The surface this binder covers on Imm1, an immunity protein from Janthinobacterium, is a patch of beta strands rich in aromatic and other hydrophobic side chains, bordered by acidic loops. The binder is a miniprotein of 63 residues.

Target sequence: MRMELNLHGEPHVMDSLLALEQALTEARALAQCELWLTLATDAEQGPALCMLRNGGNAWLMYLSGQDDLSFHSLGDEEADGVCSYLLANGQVDEYPEAWCVEVEQCQRACIAFFRSGGARPAGIAWEAD

Starting binder: SPIERIGREVFEENPGHSGIALRLALADRLKEAKERGDEELAELVRQSLPFLRAIWEADQARR

Co-folded model of the target and the binder:
């Protein structure tokens, strides 16, 4: 399976699970990052998975297609704060803490997205936007 | 067109916002239309996402 991975603005072609695992390791070395996975053959229209991470706080956005409305992950729905995230273009966004899931769970979701060819990862609680 | 106007309105109402934030802002408009029972507006909002994407992508290319 071939995917494109954008790590905080830097594009990479992922043609193996090993390449993806190495990129996820590199992403964890960053204090904050915006990471996108898309199908290499359908990057503009097909499904996409985004991880936003700031330290130990991370959440996921899933698109079944680029023109479809999104889903966000859900973690502790009783959390009522926000977390900030540095995006690849230098902007800082704030999103609900309730959307955060464990960083390792986010990484497993990225692997599942890669292995499935773009399906919405199981093991994540999702809410439609 | 109303679809193009909706996309531009969302973009202009959220200056400097990311593509992620713009998608969520559009989703909020869809929720509001559905809560009012305005199915015609809800469909227009759904159709405006490609225009919002195009506007945002063009803005990023100029940077």
């Amino acid at each position: 399976m071939r995917m494109e991975l954008n790590l905080h603005g830097e594009p990479h072609v992922m043609d193996s699970l090993l390449a993806l695992e190495q990129a996820l390791t590199e992403a964890r070395a960053l204090a904050q990052c915006e990471l996108w996975l898309t199908l290499a053959t359908d990057a503009e229209q097909g499904p996409a998975l985004c991880m936003l991470r700031n330290g130990g706080n991370a959440w996921l956005m899933y698109l079944s297609g680029q023109d479809d409305l999104s889903f966000h992950s859900l973690g502790d729905e009783e959390a009522d704060g926000v977390c900030s995230y540095l995006l690849a273009n230098g902007q800082v966004d704030e999103y609900p803490e309730a959307w955060c899931v464990e960083v390792e769970q986010c990484q497993r979701a990225c692997i599942a997205f890669f292995r499935s060819g773009g399906a919405r990862p199981a093991g994540i609680a999702w809410e439609a936007d | 067109s109303p679809i193009e106007r909706i996309g531009r309105e969302v973009f202009e109402e959220n200056p400097g916002h990311s593509g992620i934030a713009l998608r969520l802002a559009l989703a909020d408009r869809l929720k509001e239309a559905k809560e009012r029972g305005d199915e015609e507006l809800a469909e227009l909002v759904r159709q405006s996402l490609p225009f919002l994407r195009a506007i945002w992508e063009a803005d990023q290319a100029r940077r």

All structures and binding effects here are computed, so experiments might tell a different story.

At the start, the binder's second helix lays I20 and L24 on the hydrophobic patch, while the preceding loop hydrogen bonds to target Q91 and D93. Its third helix runs along the target loop from Q66 to L69. Each design is made from and compared with the reference, the best binder so far, and swaps carry forward only when they produce a new reference.

What do L24->F + A27->R do in the second helix?

Prediction: The design ranks far lower. L24 originally nestles against target M61, Y95, W99 and D129, with A27 also touching D129. The variant cannot be placed reliably, perhaps because two larger side chains crowd this face.

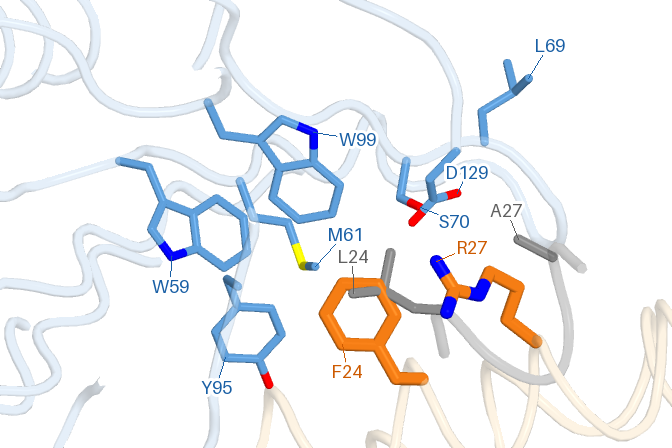
L24->F + A27->R, with old side chains gray, new ones orange and target residues, including M61, Y95 and D129, blue. Throughout, dashed lines are the polar contacts of just the one model drawn; the text counts only contacts that most of the models share.

How about I20->L + L24->R, one helical turn apart?

Prediction: This pair is expected to reduce affinity sharply. I20 normally rests on target W36, L52, W59 and Y95, and no dependable binding mode emerges after the swaps. Burying arginine's charge is a plausible cause, though leucine's different branching could matter too.

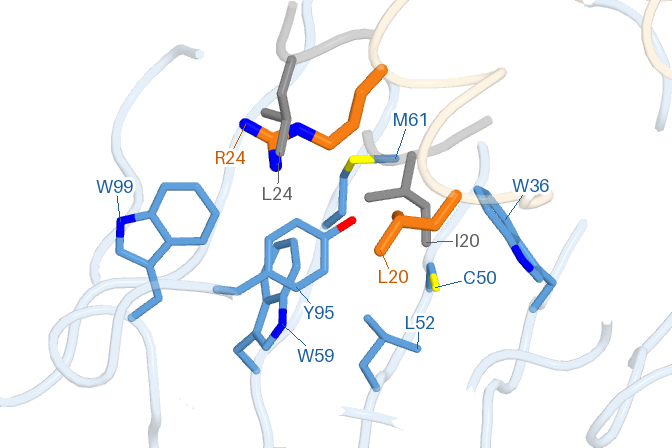
I20->L + L24->R beside target W36, L52, M61 and Y95.

What happens with R46->F in the third helix?

Prediction: It scores far below the reference. Phenylalanine leans on target L69, which arginine only grazes, but binder G16, S18 and A21 lose their hydrogen bonds to target Q91, D93 and Y95. The added packing apparently cannot compensate.

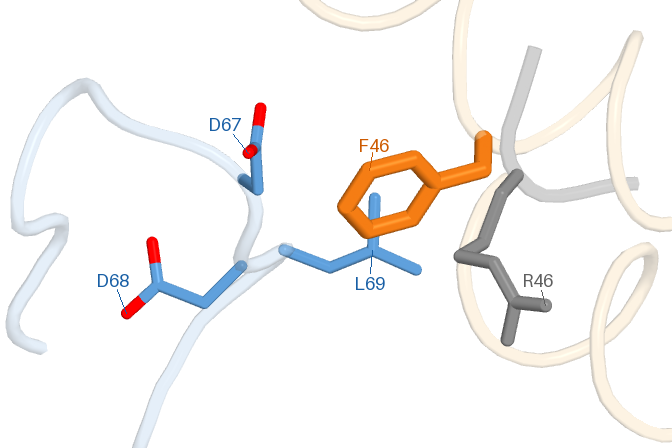
R46->F near target D67, D68 and L69.

How does A21->L fare in the second helix?

Prediction: The swap is predicted to be very damaging. The backbone of A21 hydrogen bonds to target Y95, whereas the leucine variant has no clear placement. A larger, purely greasy side chain may be ill suited beside acidic target D93.

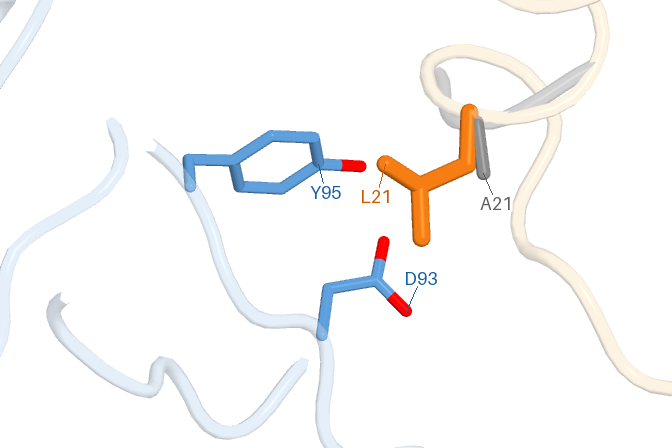
A21->L overlaid on the earlier pose, with target D93 and Y95.

What follows from R23->P + L24->K, neighbours in that helix?

Prediction: The design ranks lower. Proline still touches target L63 but lacks arginine's hydrogen bonds to the Q66 and D68 backbone, and it may strain the helix. K24 keeps much of leucine's packing and forms a salt bridge with target D129, yet the binder shifts and I20 leaves target W36.

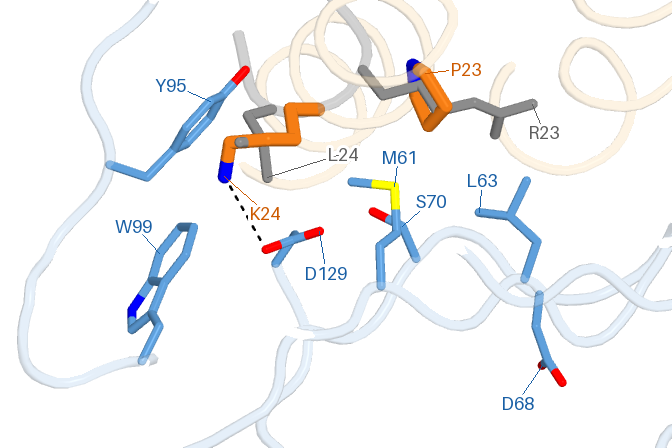
R23->P + L24->K with target L63, D68, Y95 and D129.

What about L24->W + P50->R, spanning both interface helices?

Prediction: These are predicted to diminish binding. Tryptophan gains a hydrogen bond to target Y95 but loses W99. Arginine gives up proline's contact with target D67 and merely brushes E44 and Q45. The binder moves, breaking its loop's bonds to target Q91 and D93.

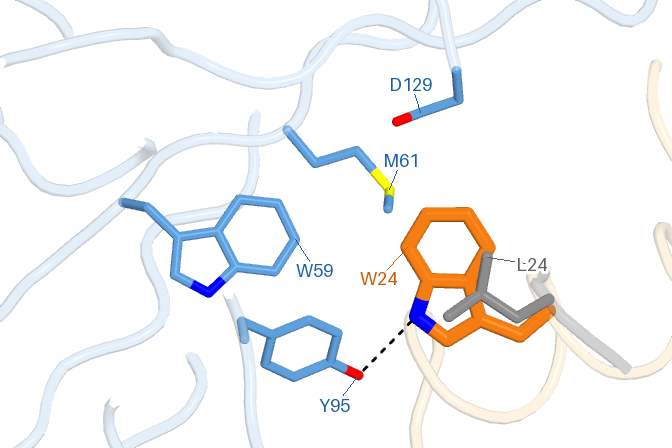
L24->W near target M61, Y95 and D129, with the old binder overlaid on the new pose.

Where do L24->R + R53->E land?

Prediction: Far below the reference, without a trustworthy bound structure. R53, in the third helix, normally forms a salt bridge with target D67 and hydrogen bonds to the E44 backbone. Glutamate probably repels these acids, adding to any cost of arginine on the hydrophobic patch.

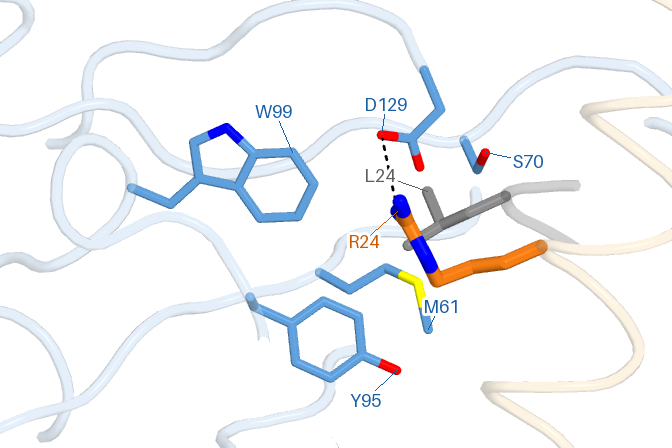
L24->R among target M61, Y95, W99 and D129.

What comes of L49->K + P50->H in the third helix?

Prediction: Affinity is expected to fall steeply. Leucine spans target D67, D68 and L69, while lysine retains only D68, and histidine hardly meets D67. The binder shifts, suggesting that positive charge alone cannot replace a close fit along this acidic loop.

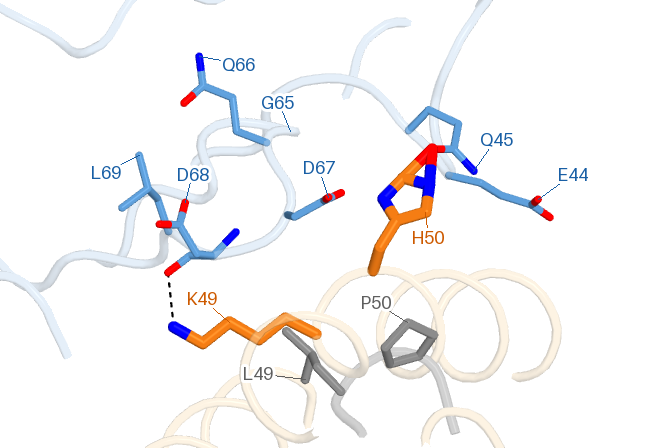
L49->K + P50->H along target Q45, D67, D68 and L69.

And E57->A, farther along that helix?

Prediction: It ranks lower. Neither side chain holds a lasting target contact, so direct interactions do not explain the result. Binder R23 and R53 lose contacts with target Q66, and L49 with target D68, hinting at an indirect effect.

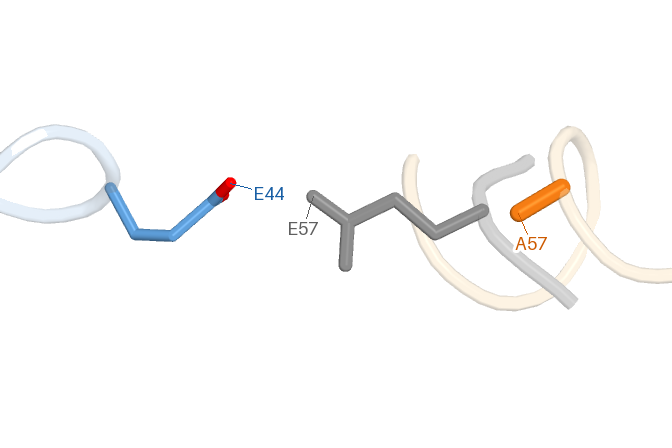
E57->A with target E44.

What does H17->Y do in the loop before the second helix?

Prediction: It scores above the starting binder and becomes the reference. Both rings only skim target Q91, so the contacts leave the gain unexplained.

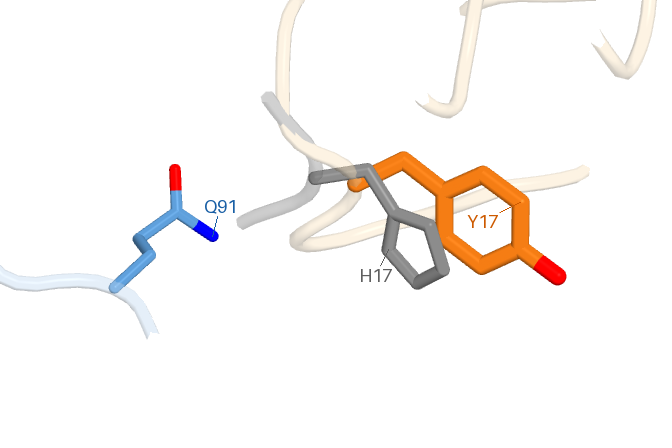
H17->Y beside target Q91.

How do I20->P + L24->R perform in the second helix?

Prediction: They are predicted to diminish binding greatly. Both side chains that cover the hydrophobic patch are replaced, and no convincing complex forms. Proline likely covers less of that surface, while arginine brings charge to it.

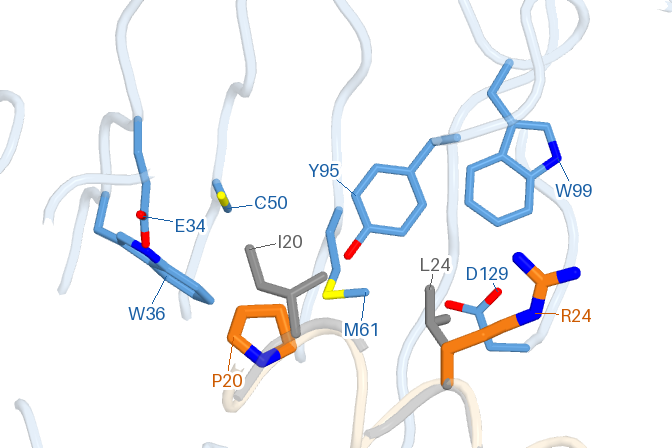
I20->P + L24->R overlaid on the earlier pose, with target W36, M61 and Y95.

What is the effect of A21->K + S48->A, in the second and third helices?

Prediction: The pair is expected to enhance affinity, and joins Y17 in the reference. Where alanine had a backbone bond to target Y95, lysine lies along D93 and Y95 and hydrogen bonds to the E94 backbone. Its flexible stem and charged tip may suit this acidic edge as leucine does not. Binder position 48 has no persistent contact either way, but neither swap is tested alone.

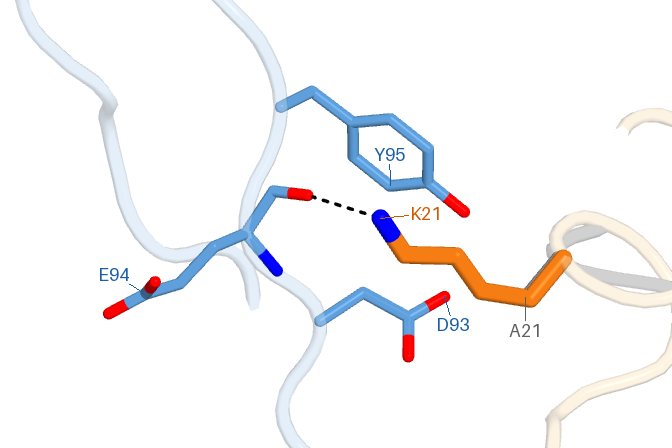
A21->K with target D93, E94 and Y95.

What if the second helix takes I20->W + K21->F?

Prediction: The design ranks far lower, and its placement is uncertain. Tryptophan may be too big for isoleucine's space among target W36, L52 and Y95. Phenylalanine cannot make lysine's side-chain hydrogen bond and, like leucine earlier, puts a greasy group beside acids.

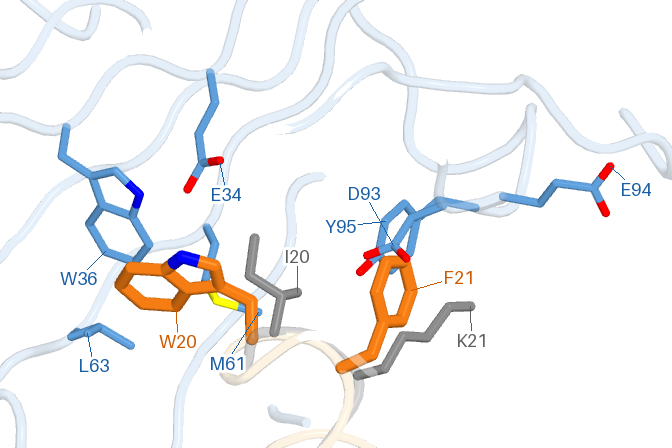
I20->W + K21->F overlaid on the earlier pose, with target W36, D93 and Y95.

How do L24->Q + P50->I compare, one in each interface helix?

Prediction: They score far below the reference, with no reliable docking. Polar glutamine probably replaces leucine poorly against target M61, Y95 and W99, and isoleucine may fit differently where proline meets target D67.

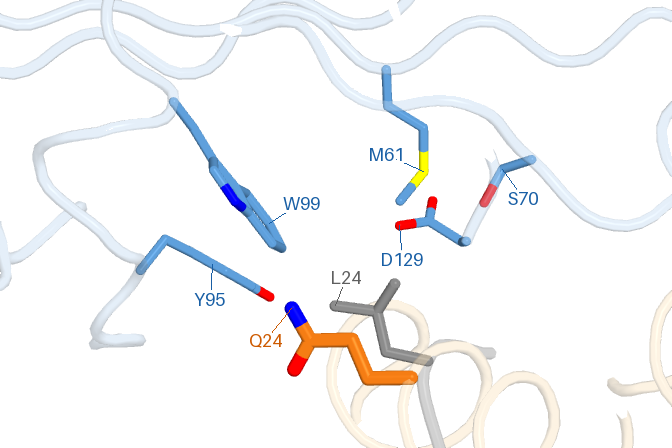
L24->Q overlaid on the earlier pose, with target M61, Y95 and W99.

What do L30->V + W56->Y bring to the second and third helices?

Prediction: They are predicted to be advantageous, and both enter the reference. Valine keeps leucine's contact with target L69, and binder R46 now settles against L69 too. Tyrosine, like tryptophan, only grazes target N89, and also brushes Q91. The smaller side chains may allow closer seating, though their contributions cannot be separated.

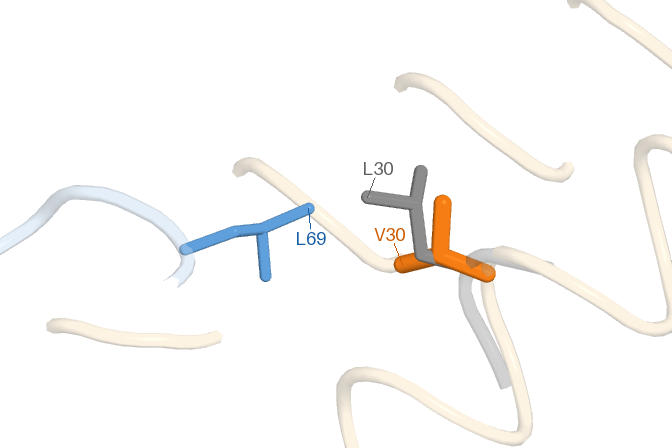
L30->V next to target L69.

What results from S18->T + R23->E, in the loop and second helix?

Prediction: The design ranks far lower and has no well-defined binding mode. In the reference, S18 hydrogen bonds to target D93, while R23 lies across target M61 and L63 and bonds to the Q66 and D68 backbone. Glutamate cannot donate those bonds and likely repels the acidic loop; threonine's extra methyl may also interfere.

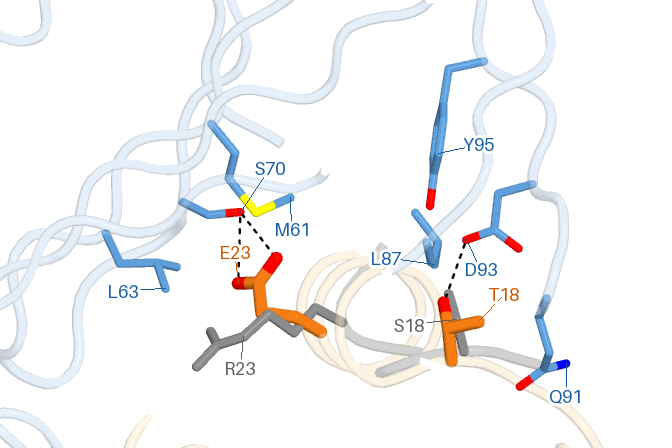
S18->T + R23->E with target M61, L63, Q91 and D93.

The best design overall carries H17->Y + A21->K + L30->V + S48->A + W56->Y. It ranks far higher than the start, and its interface is predicted with confidence.

Final binder: SPIERIGREVFEENPGYSGIKLRLALADRVKEAKERGDEELAELVRQALPFLRAIYEADQARR

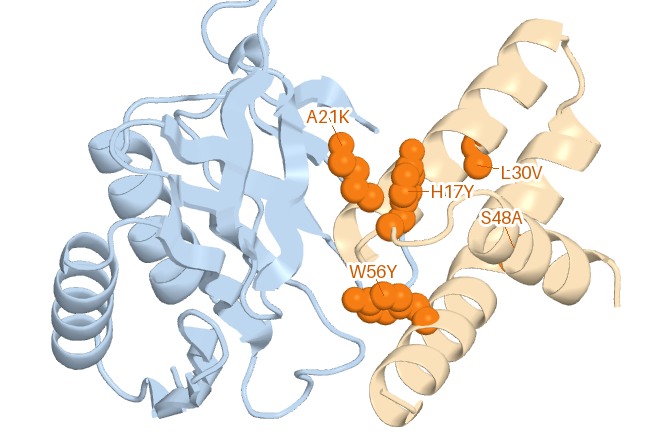
The whole final complex, with the target pale blue, the binder pale orange and side chains that differ from the start as orange spheres.

Against Imm1, the predictions favor medium-sized aliphatic side chains at the centre: binder I20 and L24, covering target W36, L52, M61, Y95 and W99. Every design replacing either ranks lower, although always with a second swap present. Around them, the favored binder offers hydrogen bonds from G16 and S18, and positive charges at K21, R23 and R53 facing the acidic rim. V30, R46, L49 and P50 supply close packing along target D67 to L69, while Y17 and E57 are preferred despite little direct contact.

The predictions argue against bulky or polar replacements at the centre, large greasy groups at binder position 21, prolines at 20 or 23, and acids at 23 or 53. They also disfavor gaining one local contact at the expense of the hydrogen bonds to target Q91 and D93.